# Fitting a nanobody to the loop, strands and helix of MC1

A tryptophan sits on a proline-rich loop of chromosomal protein MC1, offering a broad aromatic face for a binder to settle against. Beside it lie a few strands and the polar end of a helix. Here we follow a 122-residue nanobody at this site as a script makes swaps, always starting from the best design so far. Every structure is modeled, and every effect on binding is an estimate untested by experiment.

The target: MSEKKYFVLMENGKDTSTVYHNKQPRQAALKAANKGHKDIRLRERGTDKVHVFTGQRNQVPKPASAPAWLKGDTVWKANVSKVGIERL

The starting nanobody: QVQLVESGGGLVQAGASLRLSCAASGSSAFGIGDLVGWYRQAPGKQRELVAAIGADDSDINYADSVKGRFTISRDRAKNMVYLQMNSLKPEDTAVYYCNFDRLEGGRFVSSWGQGTQVTVSS

Folding the sequences together gives this model.
């Protein structure tokens, strides 16, 4: 029953036009990391609260569920690590 | 969830060309590690791979039967996947499906479009 919130992706201290709609900030951060963002700053819309994460991608073992045509023993997976919360 | 909508199918003569399009909805389509492909299924046959792109856009795989004739591409900015089909043959007749695979919880989860019919008459 958690309500979804709007998280505005920030760059260089400024809001961008990218807005994520998720129950938790980590979910939004994963979306940003999946797009290649490494310094992830998400402002809860309507507040000065900024969730800060780092994003990275790692190789993980290729699961048996992978399509047969996919070569190699690993696949890429985005991950995030929480840094903290900042107030503007 | 990613939604996929195919278009561009139709009835053509042997030797003709068609371009299939697949629109992926949502701003989160085509993230790191996401896999895209085109599959096809002819009546009475199992679904088979036609062409696929791995996580790296240069990692492209084609079925032997379509090499040199079909080209898969992806436009990450527009969330589109394309299949250019040249020199079409009657044996290319099938329903063509767009496919998207994303790693979730340690396993790939597949999304499929509704399919678009391609019919090639001699």
């Amino acid at each position: 029953m958690s309500e979804k919130k709007y998280f505005v992706l920030m760059e260089n201290g400024k809001d961008t036009s990218t807005v994520y709609h998720n129950k938790q900030p980590r979910q939004a951060a994963l979306k940003a990391a999946n797009k290649g963002h490494k310094d992830i700053r998400l402002r809860e819309r309507g507040t000065d609260k900024v969730h800060v994460f780092t994003g990275q991608r790692n190789q993980v073992p290729k699961p048996a569920s992978a399509p047969a045509w996919l070569k190699g023993d690993t696949v890429w997976k985005a991950n995030v690590s929480k840094v903290g919360i900042e107030r503007l | 969830q990613v939604q996929l909508v195919e278009s561009g199918g139709g009835l053509v003569q042997a030797g003709a060309s068609l371009r299939l399009s697949c629109a992926a909805s949502g701003s989160s389509a085509f993230g790191i590690g996401d896999l895209v492909g085109w599959y096809r299924q002819a009546p009475g046959k199992q679904r088979e791979l036609v062409a696929a792109i791995g996580a790296d856009d240069s990692d492209i795989n084609y079925a032997d039967s379509v090499k040199g004739r079909f080209t898969i591409s992806r436009d990450r900015a527009k969330n589109m996947v394309y299949l250019q089909m040249n020199s079409l043959k009657p044996e290319d007749t099938a329903v063509y499906y767009c496919n998207f695979d994303r790693l979730e919880g340690g396993r790939f989860v597949s999304s499929w479009g509704q399919g678009t019919q391609v019919t090639v008459s001699s």

Residues are numbered sequentially along each chain, not by an antibody scheme. The target's tryptophan is Trp69, and the starting binder surrounds it with Leu35, Leu49, Ala52 and a hydrogen bond from Tyr39. Of the nanobody's three binding loops, CDR1 reaches the target's helix at Asn34 and Lys35, CDR2 lies near the strand residue Trp76, and CDR3 covers the loop around Pro63.

## CDR1 and CDR2, from the helix to the tryptophans

The first design puts leucine in place of Ile32 in CDR1 and glycine in place of Asp56 in CDR2. Basically, the pair leaves predicted binding where it was. Leucine keeps the backbone hydrogen bond to the target's Asn34 and still rests on Arg57, while its other packing shifts from Asn34 to Lys35 and Gly36. Binder position 56 has no lasting contact either way, and Leu103 loses the target's Pro63. A bond between backbones may well tolerate so similar a side chain. Neither swap is kept.

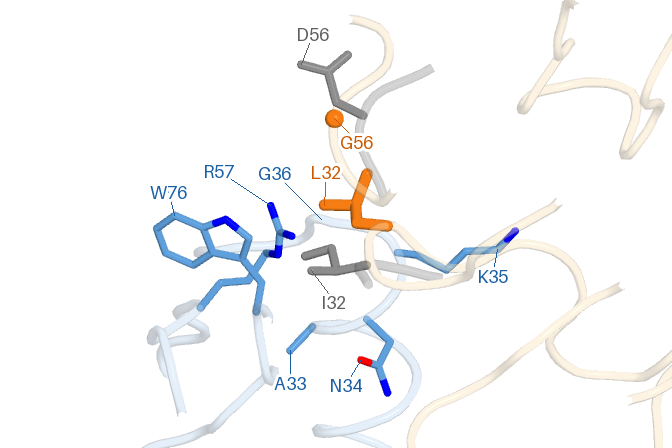
Leucine in place of Ile32 and glycine in place of Asp56, with old side chains gray, new ones orange and target residues, including Asn34, Lys35 and Arg57, blue. These views use one predicted model apiece and draw its polar contacts as dashes; only those that persist from model to model count as bonds in the text.

For glycine in place of Ser28 together with tyrosine in place of Leu35, both in CDR1, the model expects binding to fall. Leu35 lies against the target's Pro67, Trp69 and Leu70. Tyrosine trades Pro67 for Val75 and hydrogen-bonds to the backbone of Trp76. Gly28 bonds to the target's Asn34, and further contacts appear nearby, but the binder's Tyr39 loses its bond to Trp69. New contacts alone do not make a better design, and this one is dropped.

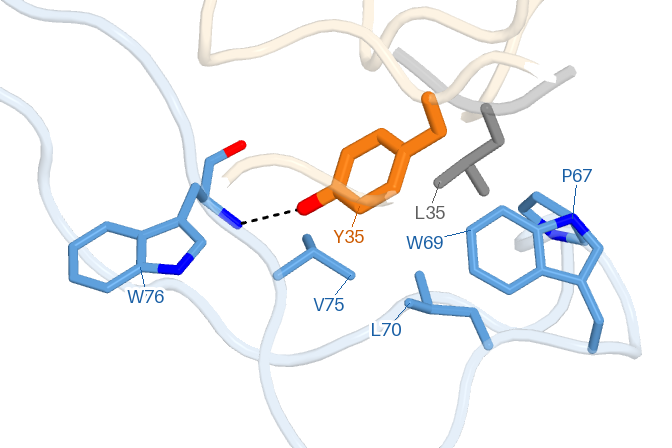
Tyrosine in place of Leu35, among the target's Pro67, Trp69, Leu70, Val75 and Trp76.

Compared with the best design so far, the binder carrying only glycine in place of Ser28 shows no change in predicted affinity. Serine and glycine both just graze the target's Lys35. Ser28 stays, and the previous loss now looks due to the tyrosine, alone or in combination with the glycine.

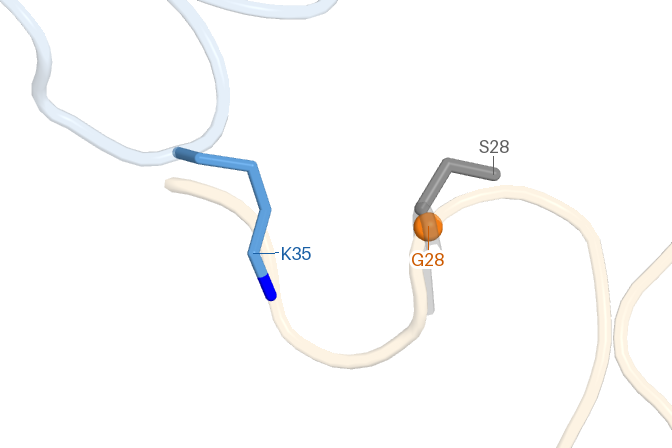
Glycine in place of Ser28, beside the target's Lys35.

Against the target, the design with proline in place of Ala55 in CDR2 is predicted to perform worse than the best so far. Alanine brushes the target's Trp76, and proline brushes both Trp76 and Leu70. These faint contacts don't explain the loss, though proline's ring may restrict the loop in a way that suits this design poorly.

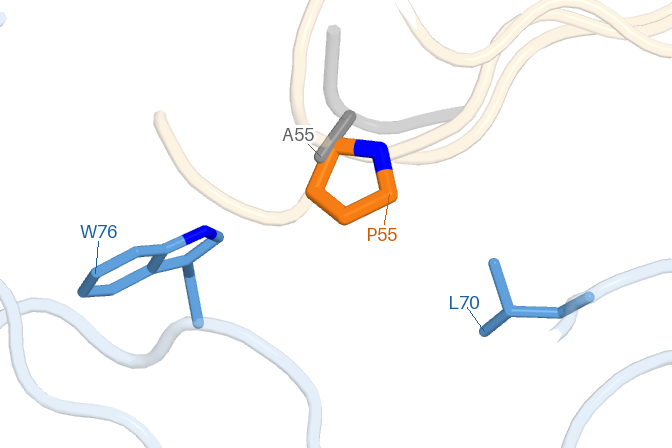
Proline in place of Ala55, near the target's Leu70 and Trp76.

## CDR3 and the proline-rich loop

With leucine in place of Ile53 in CDR2 and leucine in place of Phe108 in CDR3, the computed binding outlook is likely negative. Position 53 hardly meets the target's Trp69 in either form. Phe108, however, spreads across the target's Pro63, Ser65, Ala66 and Val75. Leucine keeps the backbone bond to Ser65 but packs only against Pro63 and Ala66. Losing the broad ring is a plausible cause, although the two swaps are not tested separately.

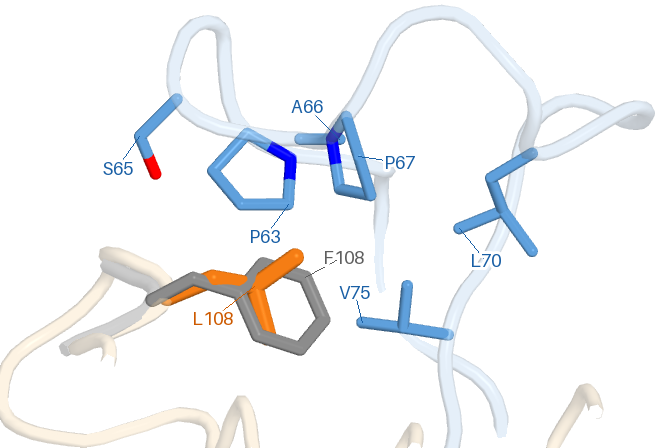
Leucine in place of Phe108, with target residues including Pro63, Ser65, Ala66 and Val75.

Next come methionine in place of Leu103 and aspartate in place of Gly106, both in CDR3. In essence, they push predicted binding neither up nor down. Methionine stays on the target's Pro63 and exchanges Lys77 for Val75, while the backbone of the binder's Gly105 picks up Lys77. Aspartate comes close to that lysine without forming a salt bridge. The design is set aside.

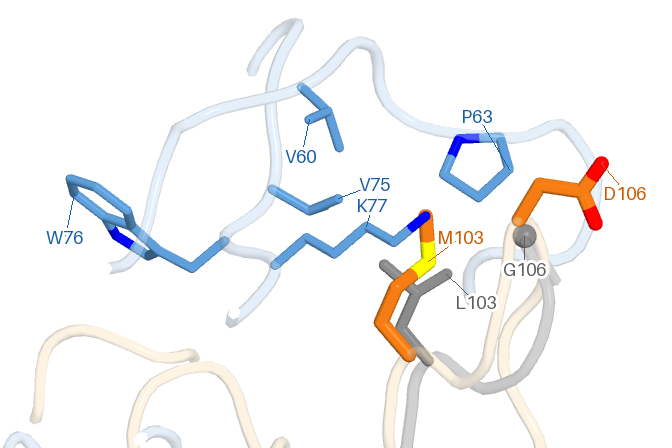
Methionine in place of Leu103 and aspartate in place of Gly106, with target residues including Pro63, Val75 and Lys77.

For arginine in place of Gly106, the model expects binding to hold. The long side chain only skims the target's Pro63 and Ser65, and new contacts elsewhere, with its Lys31 and Lys77, bring no evident benefit. Position 106 has now accepted either charge, probably because it sits at the rim of the interface. The starting nanobody remains the best design so far.

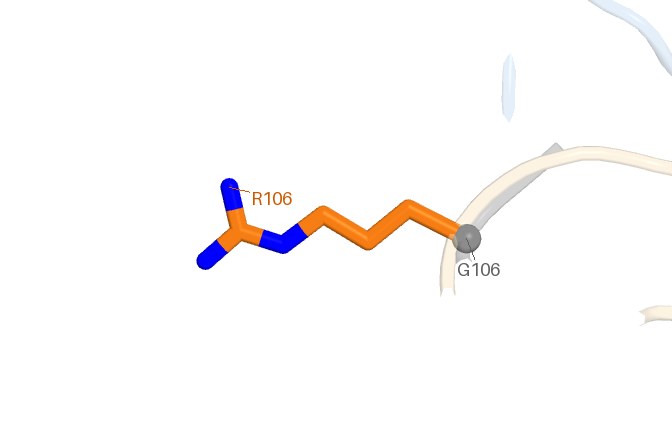
Arginine in place of Gly106, with no target residue near enough to draw.

## Where the loop meets the strands

Relative to the best design so far, the binder with alanine in place of Leu35 and serine in place of Ile53 shows a loss of predicted affinity. Alanine still touches the target's Trp69 but no longer reaches Pro67 or Leu70. Ser53 is as peripheral as the isoleucine was. The binder's Asp101 moves onto Pro67, yet thinner hydrophobic packing at position 35 seems the likelier source of the loss.

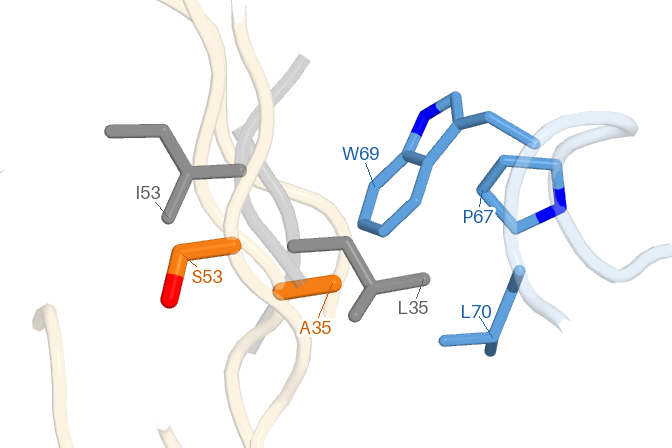
Alanine in place of Leu35, facing the target's Pro67, Trp69 and Leu70.

Against MC1, the design with threonine in place of Gly33 in CDR1 and alanine in place of Gly106 is predicted to outperform the best so far. Gly33, lacking a side chain, scarcely reaches the target's Trp76. Threonine nestles against Arg57, Trp76, Lys77 and Ala78 on the strands. The binder also gains contacts from Ala55 to Trp76, Asn79 to Lys35 and Gly105 to Lys77, while its Leu103 leaves Pro63.

Ala106 stays at the rim, so threonine filling a gap is the more natural explanation, though no design isolates it. Both swaps are carried forward.

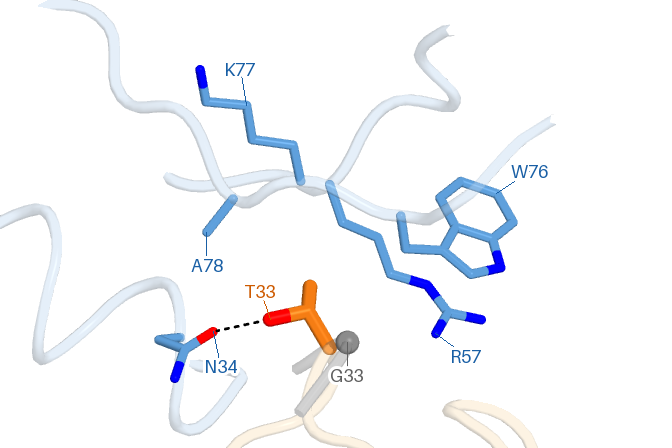
Threonine in place of Gly33, with the target's Asn34, Arg57, Trp76, Lys77 and Ala78.

With arginine in place of Ser27 in CDR1 and isoleucine in place of Phe108, the predicted outlook is strongly negative. Ser27 has no stable contact to lose, whereas Phe108 by now covers the target's Pro63, Ser65, Ala66, Pro67 and Val75. The model cannot place the new design reliably, so its contacts are unknown. The result fits a need for the aromatic ring, but the arginine may share the blame.

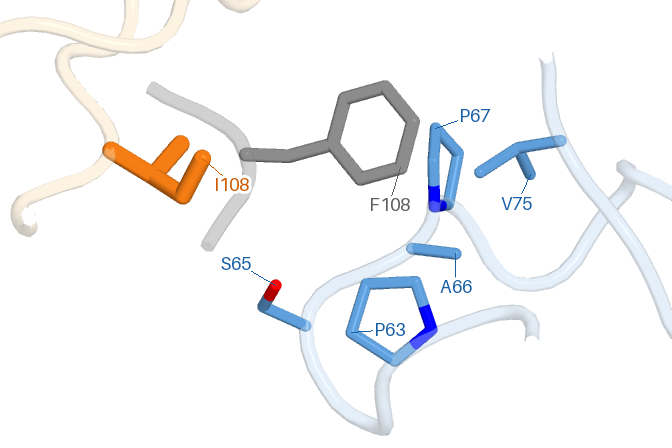
Isoleucine in place of Phe108, with the variant laid onto the earlier design's pose beside the target's Pro63, Ser65, Ala66, Pro67 and Val75.

Now tyrosine in place of Leu35 returns, this time as the only swap. Basically, it pushes predicted binding upward. Leucine here touches the target's Pro67 and Trp69. Tyrosine lies against Trp69 and Leu70 and hydrogen-bonds to the backbone of Trp76, something leucine's side chain cannot do. The binder's Arg76 gains a backbone bond to the target's Lys35, and Tyr39 again lets go of Trp69.

Much the same exchange accompanied a loss earlier, so these contacts alone don't explain the reversal. Perhaps Thr33, resting on the same target strand, steadies CDR1 in a position that suits the tyrosine. The swap is kept.

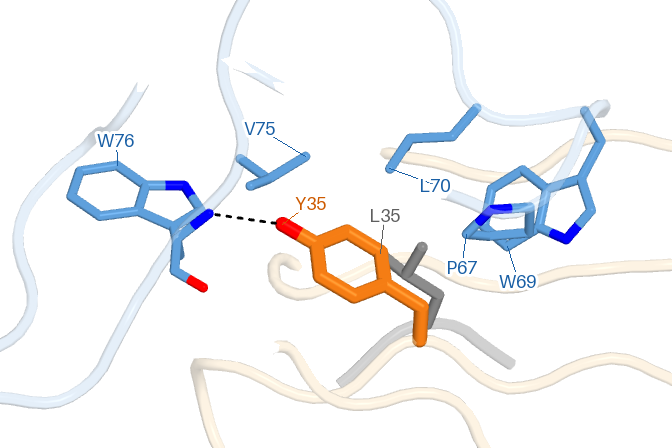
Tyrosine in place of Leu35, shown with the target's Pro67, Trp69, Leu70, Val75 and Trp76.

## CDR2 beside the target's Trp76

For leucine in place of Ala55, the model expects binding to drop. Alanine sits against the target's Trp76, while leucine finds no consistent contact, and the bond from the binder's Arg76 to the target's Lys35 disappears. The larger side chain probably cannot fit where the methyl group does.

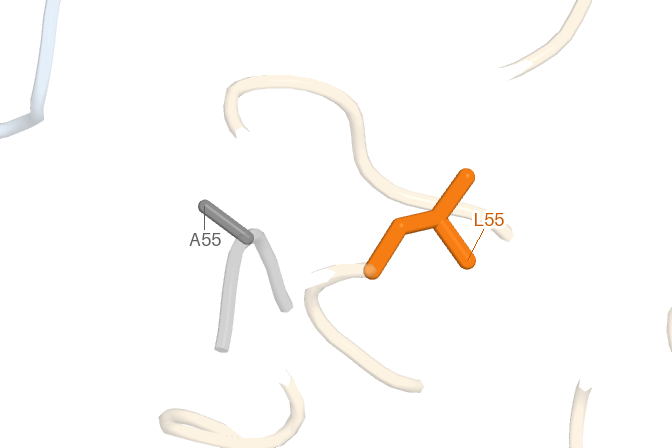
Leucine in place of Ala55, with the old binder laid onto the new pose and no target residue close enough to draw.

Compared with the best design so far, the binder with proline in place of Ala55 shows a gain in predicted affinity. Proline only brushes the target's Arg57 and Trp76, and the binder's Arg76 again loses its bond, but Tyr35 now reaches the target's Val75. The benefit may be indirect, with a stiffer CDR2 helping to seat the tyrosine. That would fit the same swap's poor showing in the starting nanobody, which has neither Tyr35 nor Thr33. Pro55 is carried forward.

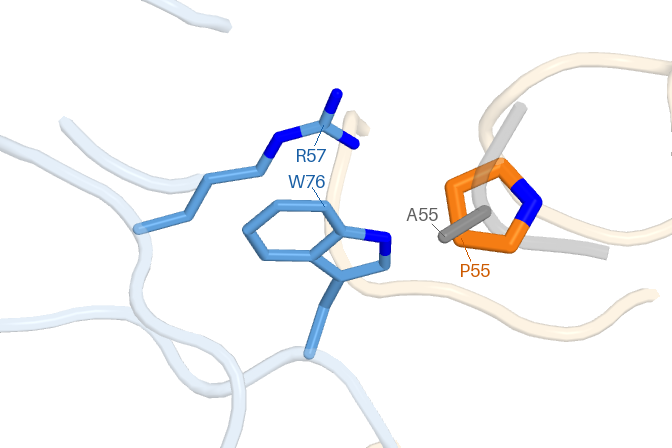
Proline in place of Ala55, near the target's Arg57 and Trp76.

## CDR1 between the loop and the helix

Against the target, the design with leucine back in place of Tyr35 is predicted to perform far worse than the best so far. Leucine resumes its original packing with the target's Pro67, Trp69 and Leu70, giving up Val75 and the bond to the Trp76 backbone. With the other swaps in place, that link to the strand appears to matter a great deal.

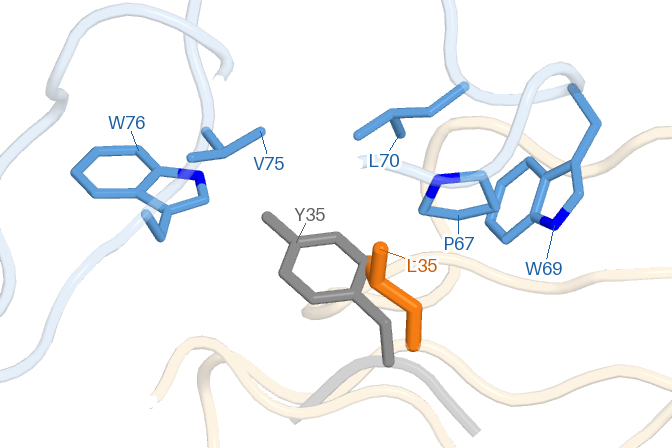
Leucine in place of Tyr35, among the target's Pro67, Trp69, Leu70, Val75 and Trp76.

With glycine in place of Ser28 as well as leucine in place of Tyr35, the modeled outlook is sharply negative. Leucine makes the same trade, and glycine forfeits the contact Ser28 now has with the target's Lys31. Much of CDR1 loosens: Ile32 loses a backbone bond to the target's Arg57, Thr33 leaves Ala78, and Asp34 loses its bond to Asn34. The binder's Tyr39 regains Trp69, which evidently does not compensate.

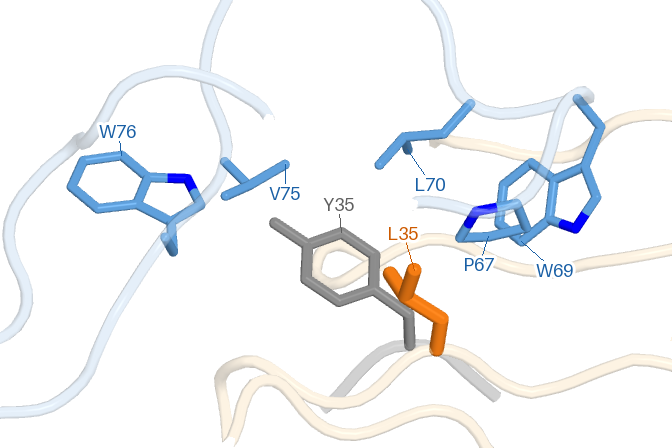
Leucine in place of Tyr35, with the target's Pro67, Trp69, Leu70, Val75 and Trp76 drawn around it.

Put simply, proline in place of Asp34 in CDR1 pushes predicted binding steeply downward. The binder's aspartate hydrogen-bonds to the target's Asn34, while proline holds on to nothing. The binder's Ala29 and Ile32 also lose their backbone bonds to the helix, and Ile32 slips off the target's Gly36. Proline lacks a polar side chain and constrains the backbone, so it probably both removes a bond and distorts the loop.

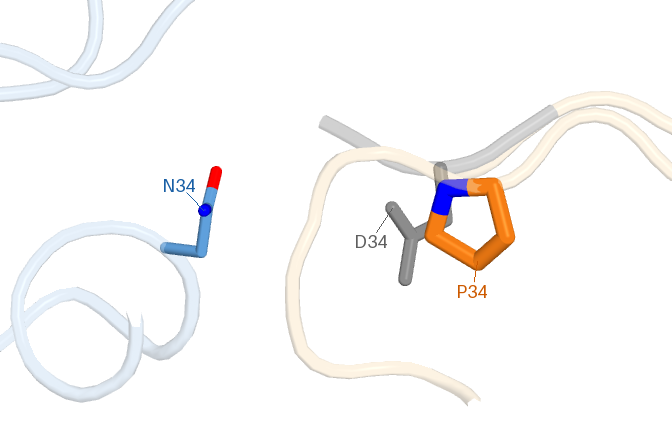
Proline in place of the binder's Asp34, beside the target's Asn34.

## The whole interface

The best design overall has threonine in place of Gly33, tyrosine in place of Leu35, proline in place of Ala55 and alanine in place of Gly106. Its predicted binding is far better than the starting nanobody's, and its interface is modeled with confidence.

Its sequence: QVQLVESGGGLVQAGASLRLSCAASGSSAFGITDYVGWYRQAPGKQRELVAAIGPDDSDINYADSVKGRFTISRDRAKNMVYLQMNSLKPEDTAVYYCNFDRLEGARFVSSWGQGTQVTVSS

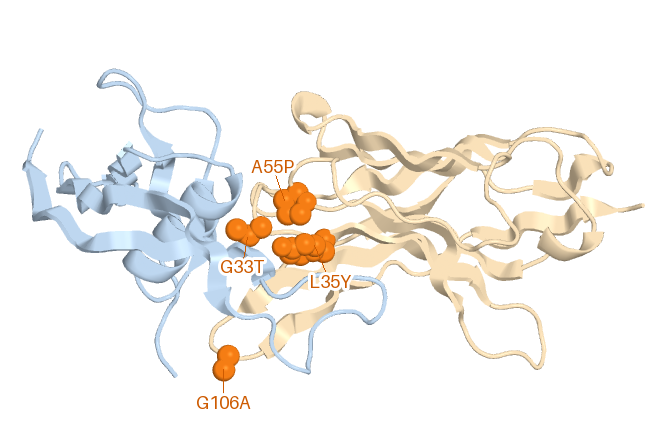
The final complex, with the target pale blue, the binder pale orange and the side chains that differ from the start as orange spheres.

So what does MC1 want from a binder? The predictions favor aromatic side chains at binder positions 35 and 108. Phe108 spans the target's loop from Pro63 to Pro67 and touches Val75. Tyr35 joins hydrophobic packing on Trp69, Leu70 and Val75 to a hydrogen bond with the Trp76 backbone. Context matters: tyrosine helps only after Thr33 and Ala106 arrive, with the compact threonine seated on the strands, and Pro55 helps only in the design that has all three.

At the helix, the predictions favor polar contacts from an undistorted CDR1. The backbones of Ala29 and Ile32 bond to the target's Lys35 and Asn34, and Thr33 and Asp34 also bond to Asn34. Nearby, the binder's Asp56 forms a salt bridge with the target's Arg57, while position 106 appears tolerant of varied side chains.

The predictions disfavor proline at binder position 34, a bulky leucine at 55, and a return to leucine at 35 once its neighbors are in place. They also argue, though only from paired swaps, against shrinking position 35 to alanine or exchanging the ring of Phe108 for a branched aliphatic side chain.